# Substitutions in a nanobody designed against a UPAR/Ly6 domain-containing protein

The target was a UPAR/Ly6 domain-containing protein from Vespertilionidae.

Target sequence: ALRCFKCDLLNATGVCEHGEGSCQAMGSQECFLRKVYEDDRFQYGYQGCRDLCISMFILKPNTLVTIECCHDVSFCNRL

Starting nanobody (the binder), numbered sequentially like the target: EVQLVESGGGVVQPGGSLRLSCVASRIPYSLKIAAWYRQTPGNQRDWLATINRGGQTQYADSVKGRFTVSRDNAKNTVYLQMNSLRPEDTALYYCRDMLKKYWGQGTLVTVSS

In silico complex, binder last:
């Protein structure tokens, strides 16, 4: 069974401020890591289990948002 | 220490083509999100294109349709195919790891007759 890190808010230093734990990826879920960067600096993130997870990015002049999906090994969504 | 090494720069006539390569040199380092930038003397580095491991791309309007970014994940290599080159494309071209913020040393492209 695939287990993933869970965190409702990763702060800029990579410490989970809310909702720290783990989740079991059910069915077609994958491990999920979302990161938000402003001015090339990591600001905050989110980890969990997600249906229909697609790795992607959104790049604007001062903002990069990344979504990384993985299912190769438990806890692959490490910051 | 991870190094990003660009290559493929050179002198080309207007309307010509070049293909740049960026190789990340340390296993097990994986170049997850890579971008190409360019810089002329006295100016900031300009973003050109970004590609993630799965092949999603985004391009600056100034190069859309002329430049194509691609990658070979087995070789940990990212490419920039530059077509229909113009004199204003003359610049030092850099590869960047967008997650870890590493830069390469750059490869020079000169477009002139």
């Amino acid at each position: 069974a695939l287990r993933c890190f869970k965190c409702d808010l990763l702060n800029a230093t990579g410490v989970c401020e809310h909702g720290e734990g783990s989740c079991q990826a059910m069915g077609s879920q994958e491990c999920f890591l979302r990161k938000v960067y402003e001015d090339d600096r990591f600001q905050y993130g989110y980890q969990g289990c997600r249906d229909l997870c697609i790795s992607m990015f959104i790049l604007k002049p001062n903002t990069l948002v990344t979504i990384e999906c993985c299912h190769d090994v438990s806890f692959c969504n490490r910051l | 220490e991870v190094q990003l090494v660009e290559s493929g720069g050179g002198v080309v006539q207007p309307g010509g083509s070049l293909r740049l390569s960026c190789v990340a040199s340390r296993i097990p380092y994986s170049l997850k999100i890579a971008a190409w930038y360019r810089q002329t003397p006295g100016n900031q580095r300009d973003w050109l294109a970004t590609i993630n491991r799965g092949g999603q791309t985004q391009y600056a309007d100034s190069v859309k349709g002329r430049f194509t970014v691609s990658r070979d994940n087995a070789k940990n290599t990212v490419y920039l195919q530059m077509n229909s080159l113009r004199p204003e494309d003359t610049a030092l071209y850099y590869c960047r790891d967008m997650l870890k913020k590493y830069w390469g040393q750059g490869t020079l492209v000169t477009v002139s007759s």

All structures and statements about binding here came from computation, not from experiment.

## R96I

In the binder's CDR3, Arg96 formed a salt bridge with target Asp40. Replacing it with isoleucine gave a predicted loss, and the starting design was kept. The mutant could not be placed reliably on the target, possibly because a hydrocarbon side chain cannot pair with a carboxylate.

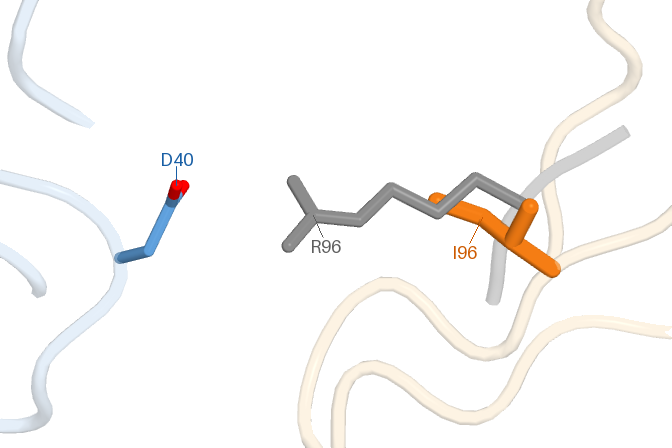
R96I near target Asp40, with the old side chain in gray, the new one in orange and target residues in blue. Here and below, any dashes link polar atoms that lie close in one sampled model; the description keeps to bonds found in a majority of the models.

## N52D

Asn52 in CDR2 lay against target Phe57. With aspartate there, the modelled interaction got weaker. No dependable binding mode emerged; since the two side chains are similar in shape, a negative charge beside the aromatic ring was the likely problem.

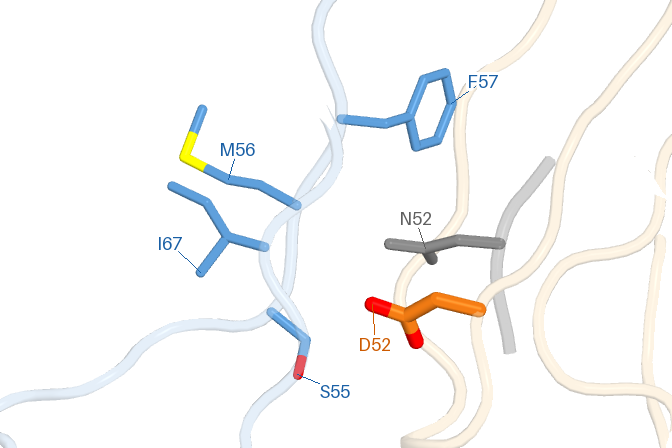
N52D with target Ser55, Met56, Phe57 and Ile67.

## K32R and I33L

In CDR1, Lys32 made a salt bridge with target Glu68, and Ile33 rested on target Thr66. Substituting arginine and leucine, respectively, brought a large predicted gain, and this mutant became the best design so far.

Arg32 kept the salt bridge despite lying near the positive charge of target Lys35, while Leu33 packed against target Phe57 and Leu64. These hydrophobic partners plausibly suited leucine, although the two contributions were not separated.

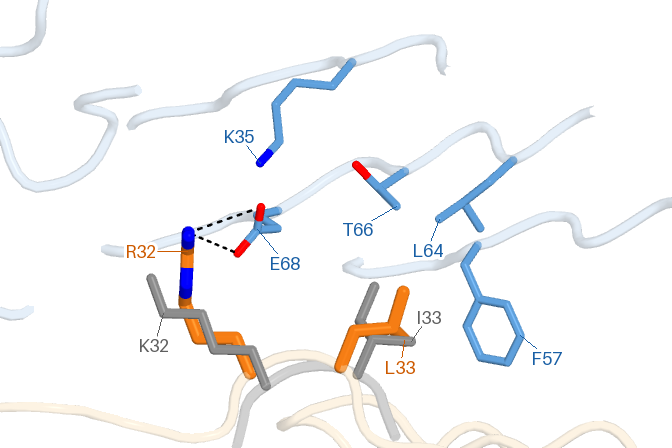
K32R and I33L with target Lys35, Phe57, Leu64, Thr66 and Glu68.

## K101N

Lys101 in CDR3 touched target Tyr37 and Asp40, forming a salt bridge with the latter. Asparagine left the modelled interaction essentially unchanged and was not adopted. It made no lasting target contact, suggesting that this salt bridge contributed little overall.

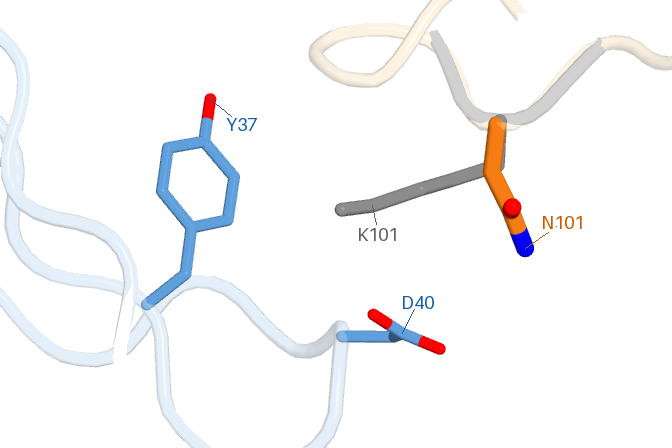
K101N with target Tyr37 and Asp40.

## R32Q, T57V and L99Y

Binder Arg32 paired with target Glu68, Thr57 in CDR2 grazed target Phe57, and Leu99 in CDR3 leaned on target Tyr37. Changing them to glutamine, valine and tyrosine produced a large predicted loss.

Gln32 lost hold of the target, and Val57 remained peripheral. Tyr99 packed against target Lys35, Tyr37, Thr66 and Glu68, hydrogen-bonding to the last two. Binder Gln58 shifted its hydrogen bond from the backbone of target Leu59 to that of Phe57, and binder Lys101 left target Tyr37. The missing salt bridge may have outweighed the new contacts, but no substitution was isolated.

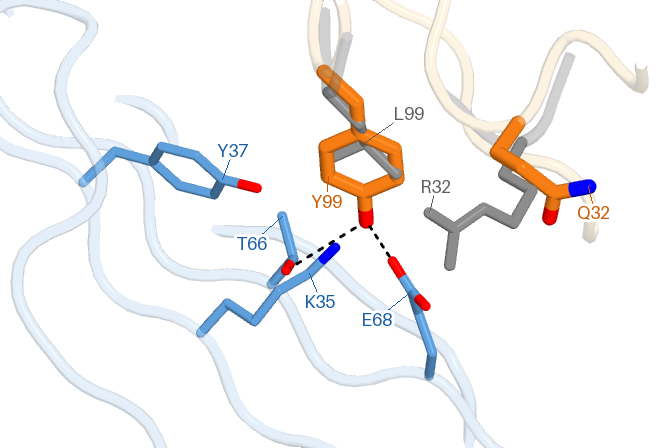
R32Q and L99Y with target Lys35, Tyr37, Thr66 and Glu68.

## L33Y and M98L

Binder Leu33 contacted target Phe57 and Leu64, while Met98 in CDR3 contacted target Leu59. With tyrosine at 33 and leucine at 98, the modelled interaction became much weaker. The mutant's position on the target was uncertain. Either the bulky ring or the branched leucine could have fitted this hydrophobic patch poorly.

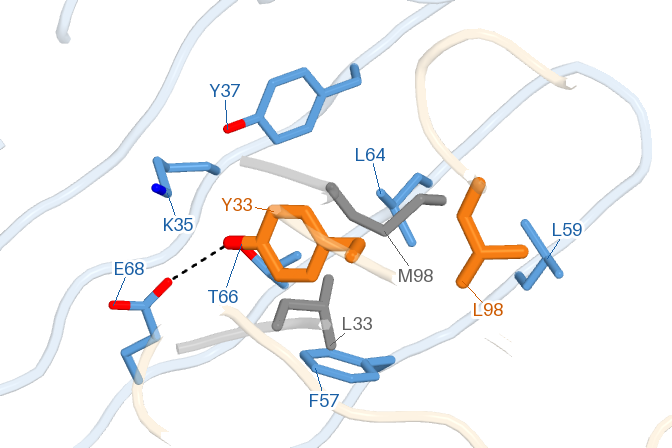
L33Y and M98L with target residues including Phe57, Leu59 and Leu64.

## L33I and K101E

This mutant returned binder Leu33, which lay on target Phe57 and Leu64, to isoleucine and reversed the charge of Lys101, a partner of target Asp40. A large predicted loss followed, with no credible complex. Glu101 may have repelled target Asp40, and the reversion may have given up useful packing.

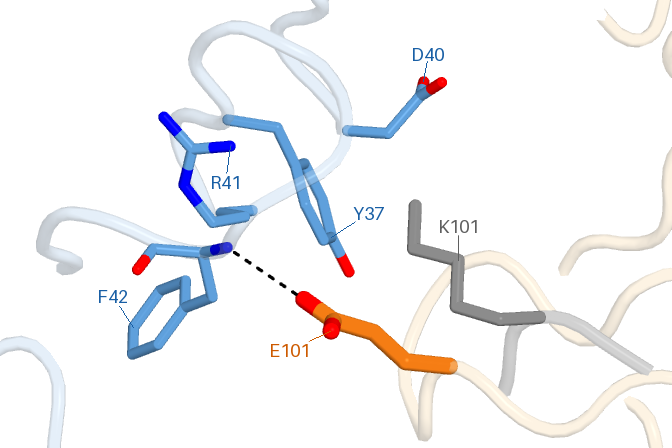
K101E with target Tyr37, Asp40, Arg41 and Phe42.

## N52L

Binder Asn52, against target Phe57, was changed to leucine. The modelled interaction weakened sharply, and no reliable arrangement was found. Although leucine often suits an aromatic neighbour, this site may have needed a smaller or more polar side chain.

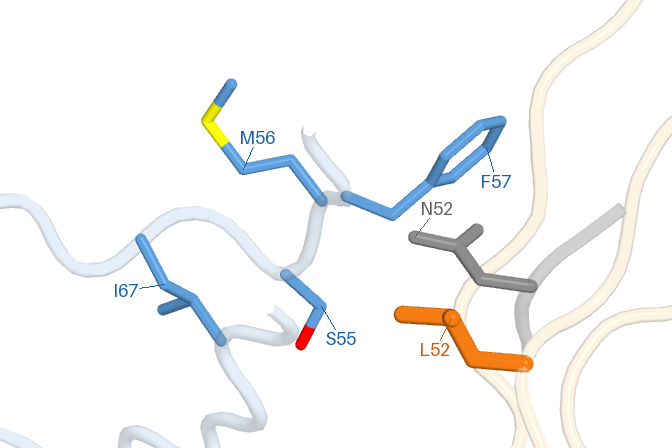
N52L with target Ser55, Met56, Phe57 and Ile67.

## L99I

Binder Leu99, which rested on target Tyr37, was exchanged for its isomer isoleucine. The result was a predicted gain, and the substitution was carried forward.

Ile99 only brushed target Lys35, Tyr37 and Glu68, but binder Arg32 acquired a hydrogen bond to the backbone of target Arg78. The benefit may therefore have been indirect, with the altered branching letting nearby residues settle differently.

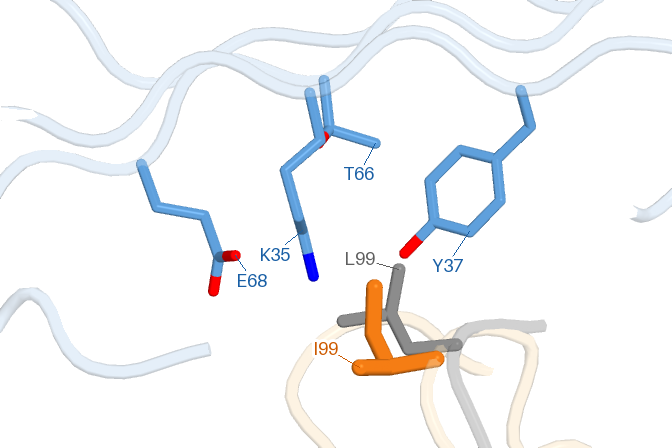
L99I with target Lys35, Tyr37, Thr66 and Glu68.

## K100R

Lys100 in CDR3 made only glancing contact with target Leu79. Arginine brought no appreciable predicted change, so lysine stayed. Arg100 found no steady partner, consistent with a position at the edge of the interface.

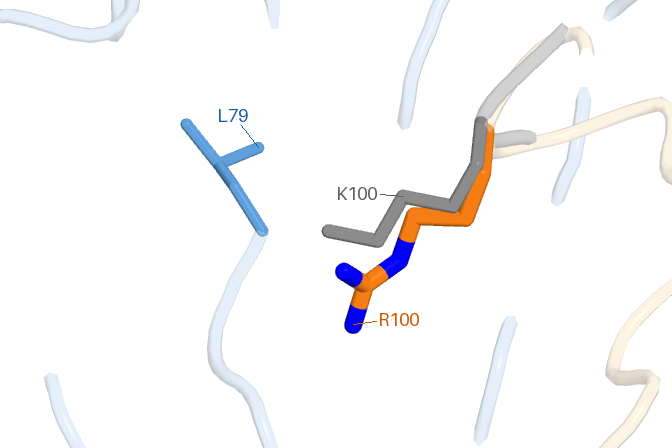
K100R with target Leu79.

## L31I, A34G and G54S

Leu31 and Ala34 in CDR1 and Gly54 in CDR2 had no persistent target contacts. When they became isoleucine, glycine and serine, the modelled interaction got stronger, and all three substitutions entered the best design so far.

Of these, only Ser54 reached the target, hydrogen-bonding to the backbone of Ser55. Binder Met98 gained packing on target Leu59 as Gln58 lost it, and Ile99 settled onto target Thr66 and Glu68. A small adjustment of the loops may have helped, but no single substitution could be credited.

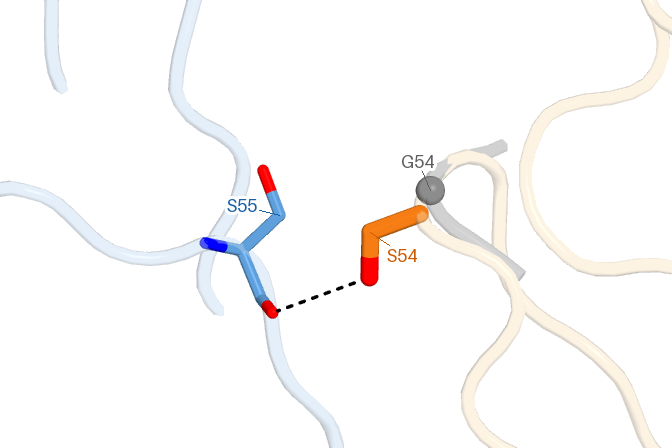
G54S with target Ser55.

## N52L on the updated design

Binder Asn52 still lay against target Phe57 when leucine was substituted in this background. The predicted loss was large. Once more the complex was poorly defined, supporting the inference that leucine did not fit the site.

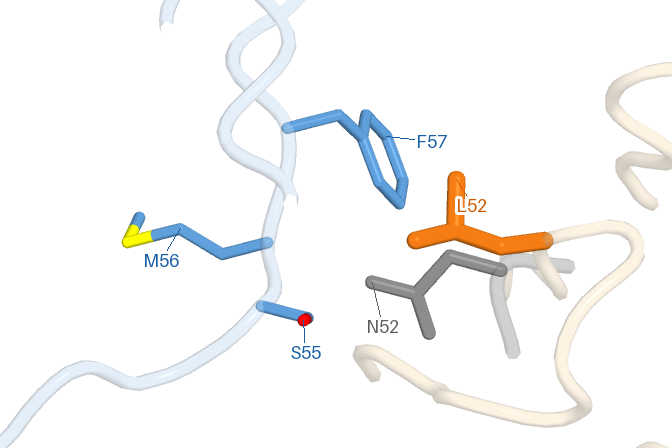
N52L with target Ser55, Met56 and Phe57.

## T57I

Binder Thr57 lightly touched target Phe57. With isoleucine, the modelled interaction stayed about the same, and threonine was retained. The contact remained marginal, so the added hydrophobic surface probably had little to pack against.

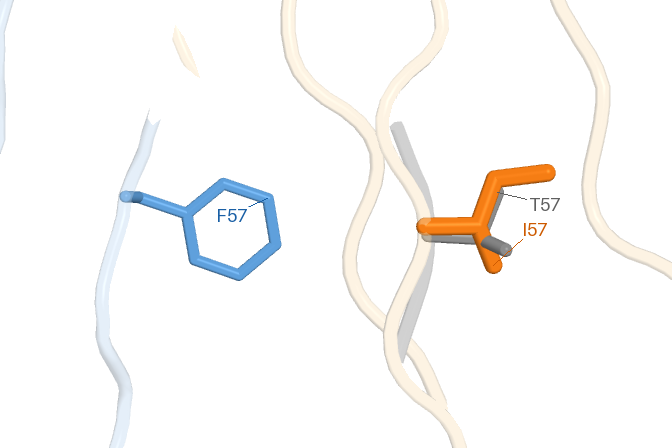
T57I with target Phe57.

## R32E

Binder Arg32, close to target Lys35, bridged to target Glu68 and hydrogen-bonded to the backbone of target Arg78. Glutamate caused a large predicted loss and left the binder without a well-defined placement. Repulsion from Glu68 and removal of the arginine's interactions probably exceeded any attraction to Lys35.

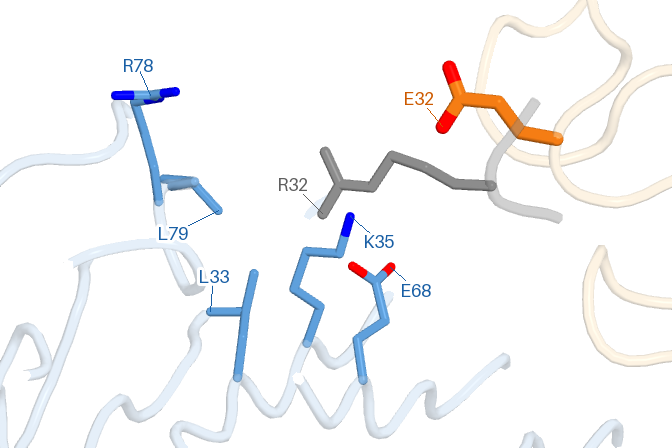
R32E with target Leu33, Lys35, Glu68, Arg78 and Leu79.

## R32G, T50V and S54K

Binder Arg32 engaged target Glu68 and Arg78, Thr50 in CDR2 packed against target Phe57, and Ser54 bonded to the backbone of target Ser55. Glycine, valine and lysine at these positions made the modelled interaction far weaker.

Gly32 had no stable contact, Val50 still met Phe57, and Lys54 lay against Ser55 without the hydrogen bond. Binder Ile99 traded packing on target Glu68 for Tyr37. Given R32E, removing the arginine was a likely contributor, though the other substitutions could also have mattered.

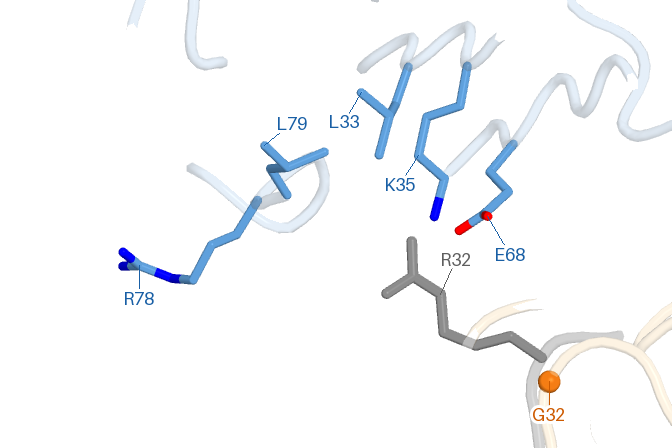
R32G with target Leu33, Lys35, Glu68, Arg78 and Leu79.

## S54T

Binder Ser54, hydrogen-bonded to the backbone of target Ser55, was replaced by threonine. The predicted effect was neutral, and serine was kept. Thr54 merely skimmed Ser55, which suggested that the hydrogen bond was dispensable.

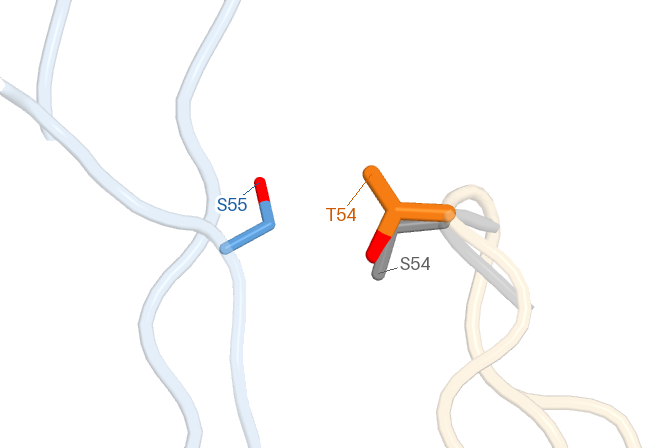
S54T with target Ser55.

## K101N on the updated design

Binder Lys101 now packed against target Tyr37 and Asp40, making both a salt bridge and a backbone hydrogen bond with Asp40. Asparagine gave a predicted gain in this background and was adopted.

Asn101 had no steady target contact, but the backbone of binder Ile99 formed a hydrogen bond with target Tyr37, and binder Arg32 was no longer close to target Lys35. The shorter side chain may have allowed a better fit that depended on the substitutions adopted since the earlier, neutral result.

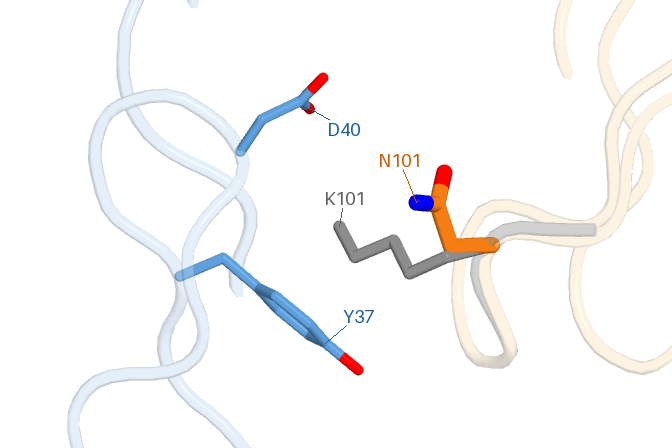
K101N with target Tyr37 and Asp40.

## N52S

Binder Asn52, packed against target Phe57, was shortened to serine. The modelled interaction got weaker. Ser52 still touched Phe57, so the contacts alone did not explain the loss. Together with the aspartate and leucine results, it suggested a preference for asparagine's size and neutral amide.

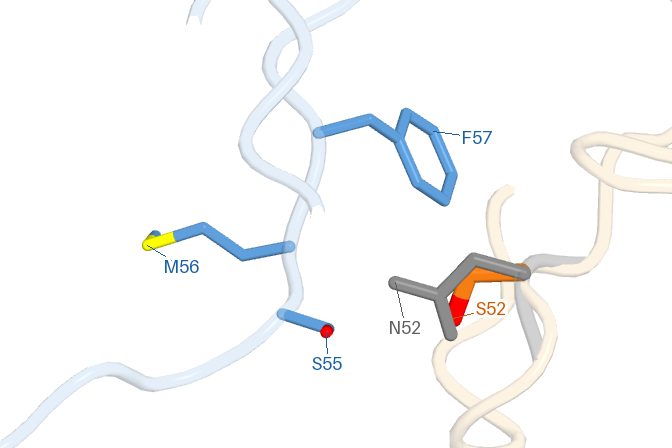
N52S with target Ser55, Met56 and Phe57.

## T50Y and R96Y

Binder Thr50 rested on target Phe57, and Arg96 paired with target Asp40. Tyrosine at both positions led to a large predicted loss, with no trustworthy model of the complex. The salt bridge could no longer form, as in R96I, and a ring at position 50 may have crowded Phe57.

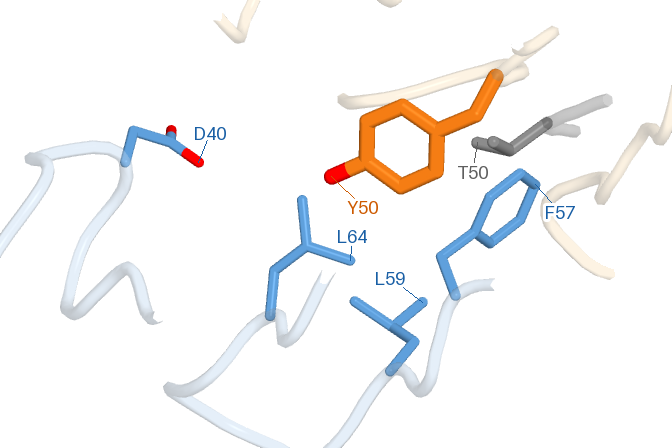
T50Y with target Asp40, Phe57, Leu59 and Leu64.

## Overall best design

The best design carried L31I, K32R, I33L, A34G, G54S, L99I and K101N. Its interface was modelled with confidence and represented a large predicted gain over the start.

Final sequence: EVQLVESGGGVVQPGGSLRLSCVASRIPYSIRLGAWYRQTPGNQRDWLATINRSGQTQYADSVKGRFTVSRDNAKNTVYLQMNSLRPEDTALYYCRDMIKNYWGQGTLVTVSS

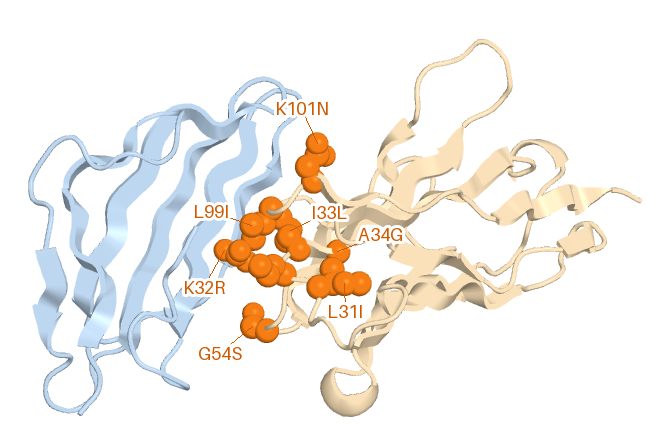
The final complex, with the target in pale blue, the binder in pale orange and side chains that differ from the start as orange spheres.

## What the predictions favored

The target presented a hydrophobic patch, formed by Met56, Phe57, Leu59 and Leu64. The predictions favored covering it with leucine at binder position 33, methionine at 98 and the compact polar side chains of Thr50 and Asn52. Framework Trp47 also packed against target Leu59, while binder Gln56 and Gln58 hydrogen-bonded to the backbones of target Phe57 and Leu59; these three were never varied.

The predictions also favored arginine at binder positions 32 and 96, opposite target Glu68 and Asp40. Isoleucine was preferred at 99, where it packed against target Thr66 and Glu68 and its backbone bonded to target Tyr37. Neutral asparagine helped at 101, but only in the later background. Binder positions 54, 57 and 100 tolerated the single substitutions tried.

The models argued against removing either arginine, placing an acid at 32 or replacing Asn52. Glutamate at 101 and tyrosine at 33, 50 or 99 also accompanied predicted losses, although only in combination with other substitutions.